Shaping a minibinder against a Thermofilum exosome protein

Our target is an exosome protein from the archaeon Thermofilum, possibly just one domain of it. The site is a mostly helical surface, bordered by strands and loops, where hydrophobic side chains lie among charged ones.

Here is the target sequence: MELPGLKEPVRIELSCHVHATEDEQKVLRALWNVLPEHMRESGRVSVTSFKARGYYGNPILIITASVSGPEAKEVLEHLFEKLSSEDRKYLSATLNARLQGGKLYLRLNKQKAYAGVIGLSEGDDVIRVVVSFKRK

And here is the starting design, a helical minibinder of 73 residues: GVEEFLEEAPKGASGEEIRRRLKEFAEEEPFDVVMFAIFDHMAKAAKSGNKEFFSMLLSIAAELLEEQEERSQ

Modelled complex:
Amino acid sequence: MELPGLKEPVRIELSCHVHATEDEQKVLRALWNVLPEHMRESGRVSVTSFKARGYYGNPILIITASVSGPEAKEVLEHLFEKLSSEDRKYLSATLNARLQGGKLYLRLNKQKAYAGVIGLSEGDDVIRVVVSFKRK
Amino acid sequence: GVEEFLEEAPKGASGEEIRRRLKEFAEEEPFDVVMFAIFDHMAKAAKSGNKEFFSMLLSIAAELLEEQEERSQ
């Protein structure tokens, strides 16, 4: 089964803030829990970090995990598989606000992710997911 | 309805037929209902490893949203 013009995910980027009072390793674990488990050892996930400043000038470490190529679709499939029916309903009802410029923007609950659960969140302290698509 | 169609579509419907029918459903039923059914079946496709159906449904969902935004202009 093949469709002309099928949009393919080509990159997924996860990012999360590590506040000064947080354990960096716990935040990193939350990021890894969003990804399919086999990818932790694949060498296909690029993990970087950089320091930034928050609104009041406070230091914040930002950890980014990214996946490019065919594995990006696998990550997106994993997210859809693990989201609850309630979260999928909310996502479908809010899709117009999240699908912009060839990208899909999701925000996931950071504390649930640390516990191994993928769930949507609208708070400020979230895991940000950006899915980039390629036309054709 | 749309849910029953999506349950049977992987068994024999062509991609062009699925696109056409989903666009018809989107005009006949509440848009949110159609979009949720698509997302629910994307989750089922992911669980069963049907990568082609997952990708096709995602593409159609994006097209439906784009078309709905164009009609509201």

All the structures are computed, and each effect comes from a model's assessment of the interface, with nothing measured. The binder meets the target mainly through its third and fourth helices. At each step we make substitutions in the best design so far and compare the result with it.

We begin with G15E+D40N. Binder Gly15, in the second helix, has no consistent contact with the target, while Asp40, in the third, forms a salt bridge with target Arg88. Assuming the binder acquires this pair, the complex is predicted to be more stable, and we carry both forward. Asn40 holds Arg88 through a hydrogen bond, and Glu15 makes no regular contact. A neutral partner seems sufficient for the arginine, and glutamate may steady a helix better than glycine, but we cannot tell which substitution helps.

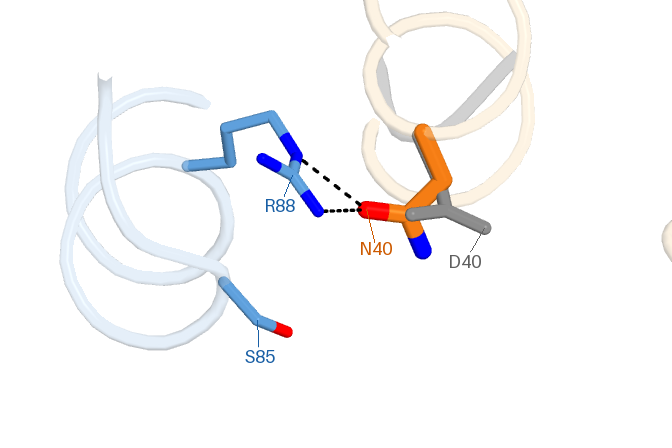
D40N is shown near target Ser85 and Arg88, with the old side chain in gray, the new one in orange and target residues in blue. Throughout, dashed lines are the polar contacts of just the one model drawn; the text goes by what most predictions agree on, which may be fewer bonds.

Next is F36Q. Binder Phe36, in the third helix, lies against target Arg88 and Lys89. With glutamine there, predicted binding drops sharply, so we keep the phenylalanine. Gln36 reaches Lys89 but loses Arg88. Arginine and lysine have long hydrocarbon stems, and their positive charges are attracted to aromatic faces, so a ring probably serves them in a way that a flexible amide cannot.

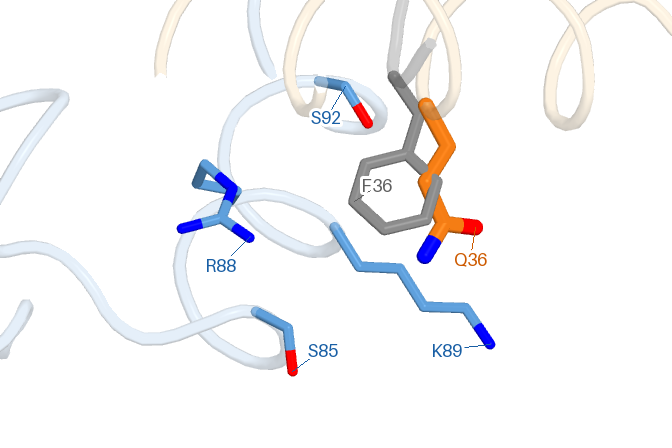
F36Q is shown with target Ser85, Arg88, Lys89 and Ser92.

Now take A46L, further along that helix, where the binder's alanine sits against target Glu77 and Glu81. Should the binder carry leucine, its affinity is expected to fall steeply, and we leave it behind. The model can no longer place the binder reliably, so there are no new contacts to read. A plausible explanation is that the helices approach too closely here for a larger side chain.

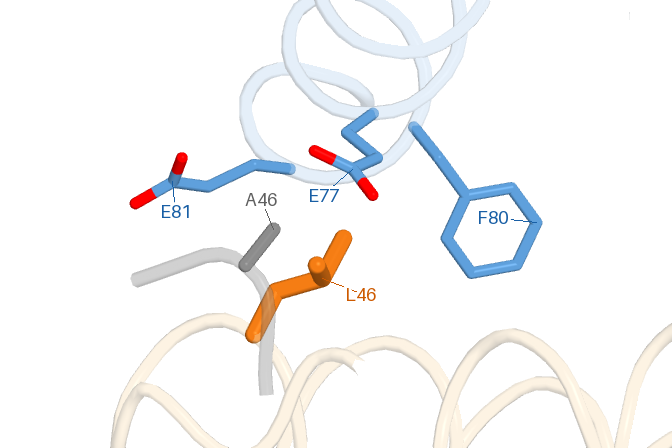
A46L is shown with target Glu77, Phe80 and Glu81.

With F36E, we again replace the binder ring that rests on target Arg88 and Lys89. The modelled complex is less stable, and Phe36 stays. Glu36 touches only Lys89, and binder Leu65 loses its contact with target Leu99. An acid looks a natural partner for basic residues, yet no salt bridge appears, which suggests that shape counts for more than charge here.

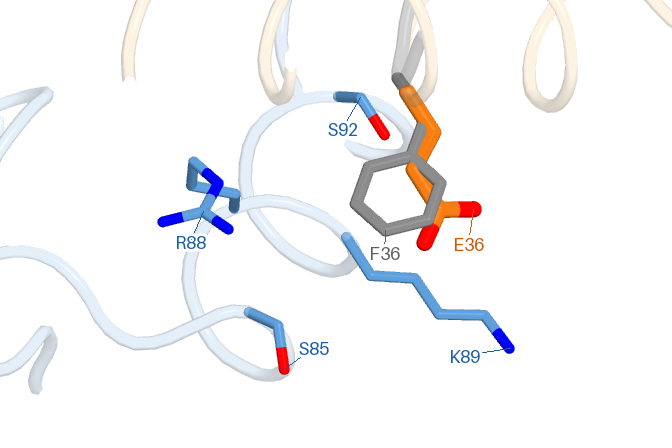
F36E is shown with target Ser85, Arg88, Lys89 and Ser92.

R19D takes us to the binder's second helix, where Arg19 has no lasting contact with the target. Predicted binding goes up, and this becomes the best design so far. Asp19 touches target Leu3, and binder Phe39 gains contact with target Arg88, although binder Lys47 also comes near that arginine, positive beside positive. The contacts do not clearly explain the gain; a more negative binder may simply suit a site with several basic residues.

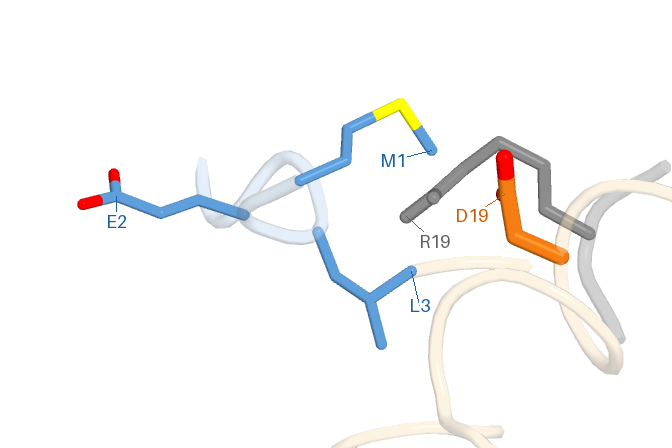
R19D is shown with target Met1, Glu2 and Leu3.

The next step is D32P, in the third helix, where binder Asp32 makes a backbone hydrogen bond to target Ser92. Should the binder carry proline, its affinity is predicted to fall, so aspartate remains. Pro32 only grazes Ser92, binder Leu58 loses target Pro9, and Lys47 moves away from Arg88. Proline restricts the backbone and has no amide hydrogen, and either feature could upset the geometry behind that bond.

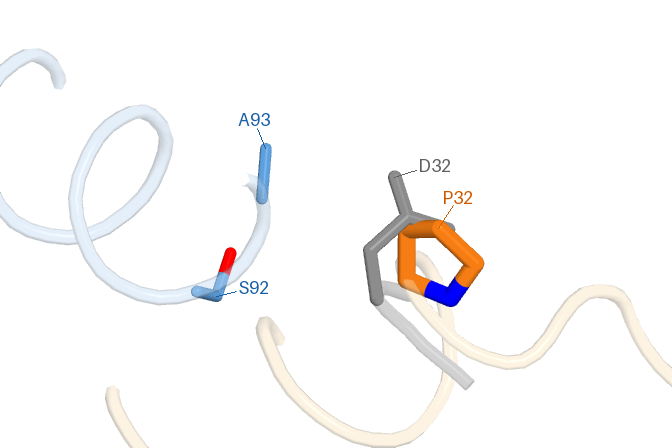
D32P is shown with target Ser92 and Ala93.

Then comes E16R, a charge reversal in the second helix, where binder Glu16 just brushes target Met1. The complex is computed to be about as stable as before, and we do not adopt the change. Arg16 finds no regular partner. In this design the position seems too peripheral for its charge to matter much.

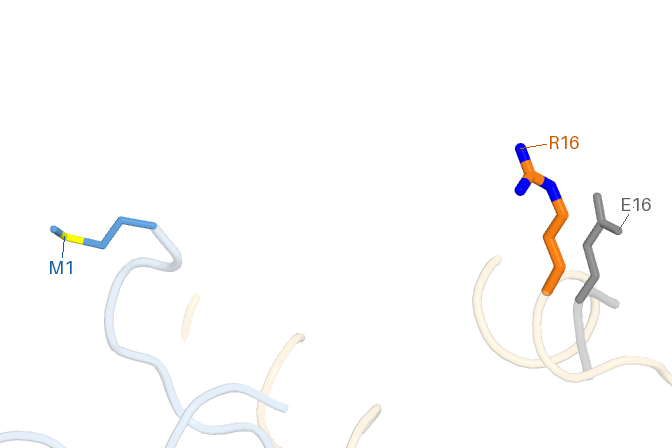
E16R is shown with target Met1.

M42Q+F54W alters neighbors on the third and fourth helices. Binder Met42 rests on target Phe80, and binder Phe54 lies against Lys73, Leu76, Glu77 and Phe80. Predicted binding goes far down, and neither substitution is kept. Gln42 still touches Phe80, whereas Trp54 keeps its other partners but loses that ring; Lys47 also leaves Arg88. Phe80 probably wants snug hydrophobic cover, which either a polar amide or an oversized ring could spoil.

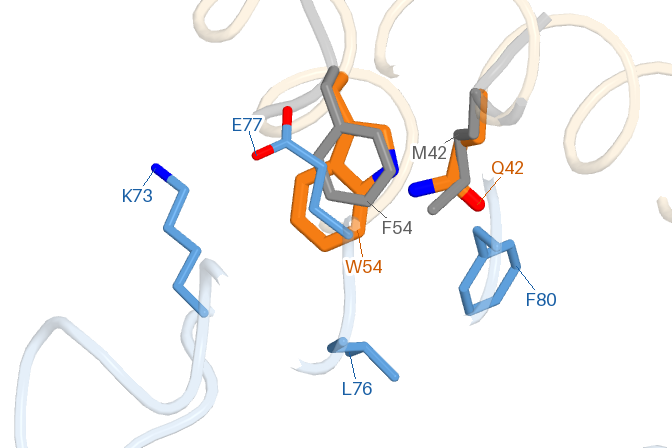
M42Q+F54W is shown with target Lys73, Leu76, Glu77 and Phe80.

In F54R+E63I, both substitutions fall in the fourth helix. Binder Phe54 covers the patch around target Leu76 and Phe80, and Glu63 lightly touches target Pro4. With this pair, expected affinity falls sharply, and we set it aside. No dependable binding arrangement emerges. Putting a charge into a hydrophobic patch is the likelier cause, though the isoleucine may contribute.

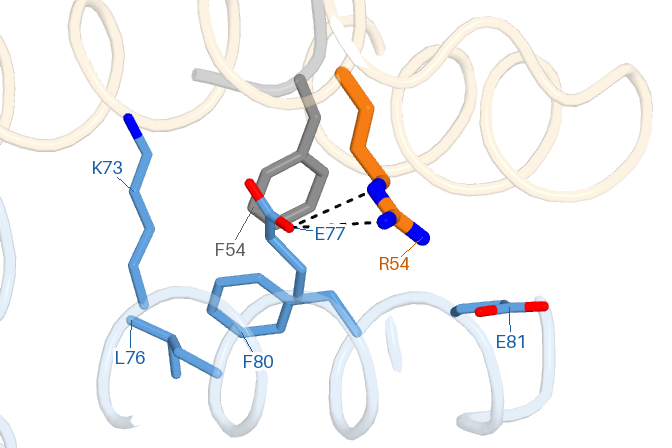
F54R is shown with target Lys73, Leu76, Glu77, Phe80 and Glu81.

Consider E16D+K47L. Binder Glu16 skims target Met1, while binder Lys47, in the third helix, leans on target Glu81 and sits near the like charge of Arg88. Assuming the binder acquires both, the complex is predicted to be much less stable, so we keep neither. Again the binder's placement is uncertain. Leucine may fit poorly beside Glu81, or aspartate may weaken the second helix, and this step cannot separate the two.

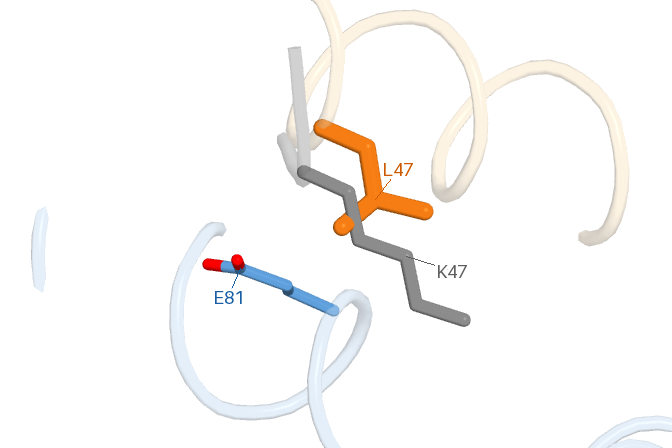
K47L is shown with target Glu81.

A62L+E69Q changes the far end of the fourth helix. Binder Ala62 hardly reaches target Lys7, and Glu69 hardly reaches target Leu99. Computed binding goes up, and we carry both forward. Leu62 nestles against Lys7, Leu99 and Phe133, while Gln69 hydrogen bonds to Asn96 and to the backbone of Asn96 and Leu99. Elsewhere, binder Met35 gains contact with target Ser92, and Lys47 draws away from Arg88. Leucine appears to fill spare hydrophobic space, and glutamine can donate hydrogen bonds that glutamate cannot. Either or both could account for the improvement.

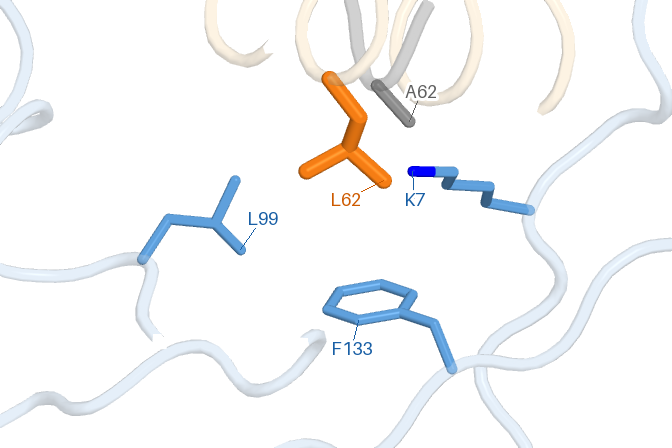
A62L is shown with target Lys7, Leu99 and Phe133.

M42A shortens the binder methionine that rests on target Phe80. Should the binder carry alanine, its modelled affinity falls a long way, and Met42 stays. Ala42 scarcely reaches Phe80. The binder also loses the hydrogen bond from Asp32 to Ser92 and the contacts of Met35 with Ser92 and Leu95, while Lys47 returns toward Arg88 and Gln69 settles against Asn96. As a lone substitution, this suggests that hydrophobic bulk over Phe80 helps seat the whole third helix.

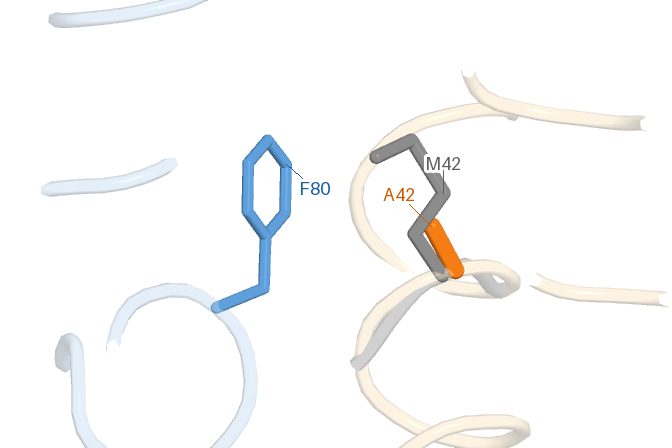
M42A is shown with target Phe80.

Now A26L+F36H. Binder Ala26, in the second helix, has no regular target contact, and Phe36 lies on target Arg88 and Lys89. The predicted complex is about as stable as before, and the best design so far is unchanged. Leu26 stays clear of the target, and His36 retains both basic partners, though binder Glu63 loses Pro4 and Leu65 loses Asn96. It seems that another flat ring can stand in for phenylalanine.

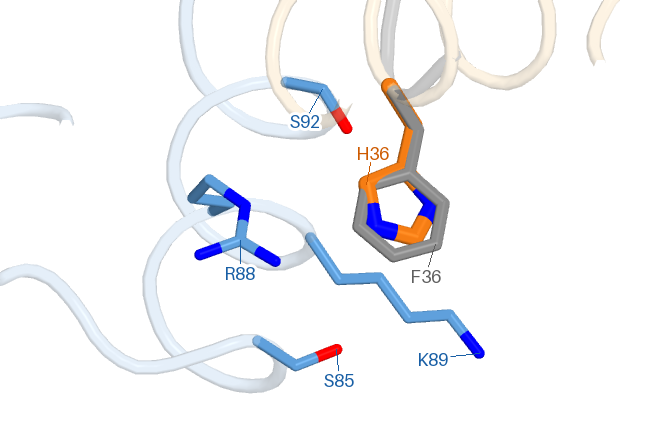
F36H is shown with target Ser85, Arg88, Lys89 and Ser92.

We turn to E16R+F36V. In the current design, binder Glu16 lies against target Leu3, and Phe36 still spans Arg88 and Lys89. Predicted binding is far lower, and the pair is dropped. Arg16 loses its target contact, Val36 keeps only Lys89, and the contacts of binder Asp32 and Met35 around Ser92 and Leu95 disappear. Valine fits the pattern of side chains without a ring losing Arg88. E16R made little difference earlier, but Glu16 now has more to lose, so it may share responsibility.

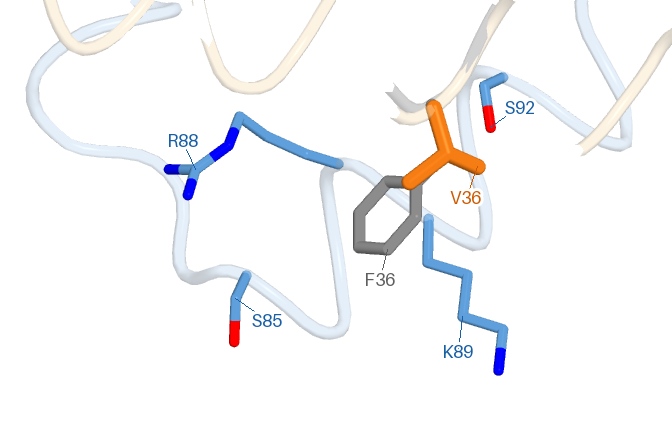
F36V is shown with target Ser85, Arg88, Lys89 and Ser92.

F36K puts lysine in place of that same binder ring on target Arg88 and Lys89. Should the binder carry it, affinity is expected to fall, and we retain Phe36. Lys36 touches only Lys89, and binder Asp32 loses its hydrogen bond to Ser92. Charge repulsion may play a part, but acidic and neutral replacements also fare poorly, so the missing ring is the likelier common cause.

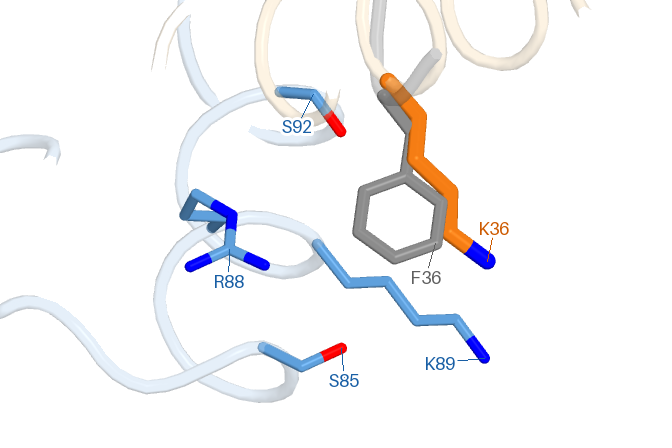
F36K is shown with target Ser85, Arg88, Lys89 and Ser92.

F36Y+K47A replaces both the binder ring on target Arg88 and Lys89 and the binder lysine against target Glu81. The complex is predicted to be about equally stable, and we do not take up the pair. Tyr36 keeps both basic partners and adds a hydrogen bond to target Ser85. Ala47 still touches Glu81, while binder Glu63 loses Pro4. The ring again seems sufficient and the lysine's charge dispensable, although a gain at one position could mask a loss at the other.

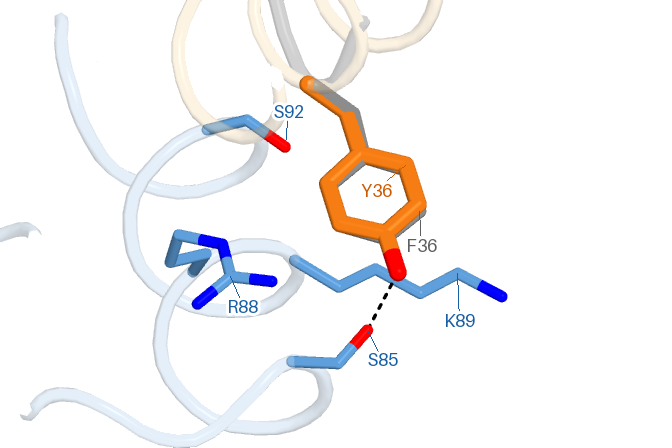
F36Y+K47A is shown with target Ser85, Arg88, Lys89 and Ser92.

The best design overall therefore carries G15E+R19D+D40N+A62L+E69Q. Its interface is modelled with confidence, and it is predicted to bind far better than the starting design.

Here is its sequence: GVEEFLEEAPKGASEEEIDRRLKEFAEEEPFDVVMFAIFNHMAKAAKSGNKEFFSMLLSIALELLEEQQERSQ

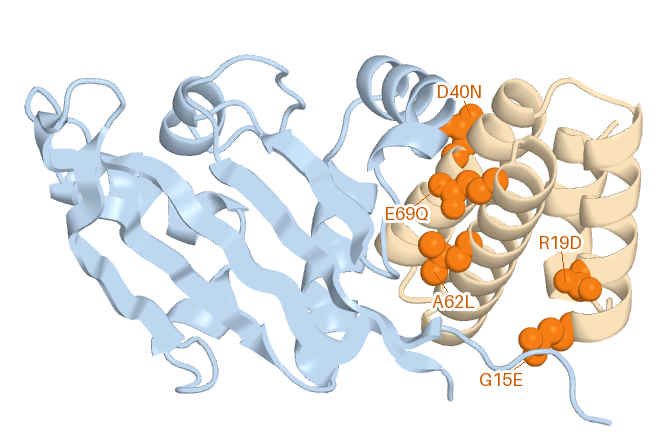
The whole final complex is shown with the target in pale blue, the binder in pale orange and the side chains that differ from the start as orange spheres.

So what does this target want? The predictions favor a hydrophobic center, with binder Phe39, Met42 and Phe54 gathered around target Phe80, and a small residue at binder position 46, facing Glu77 and Glu81. They favor an aromatic ring at position 36, across target Arg88 and Lys89, with phenylalanine, histidine and tyrosine all appearing workable. Along the fourth helix, they favor leucine at 62, against target Leu99 and Phe133, together with glutamine at 69, bonding around Asn96. At the margins, they favor aspartate at 19, and glutamate at 15 paired with asparagine at 40.

They argue against proline at binder position 32, a side chain without a ring at 36, alanine at 42 and leucine at 46. Less certainly, because those substitutions came in pairs, they also discourage glutamine at 42, tryptophan or arginine at 54, and leucine at 47.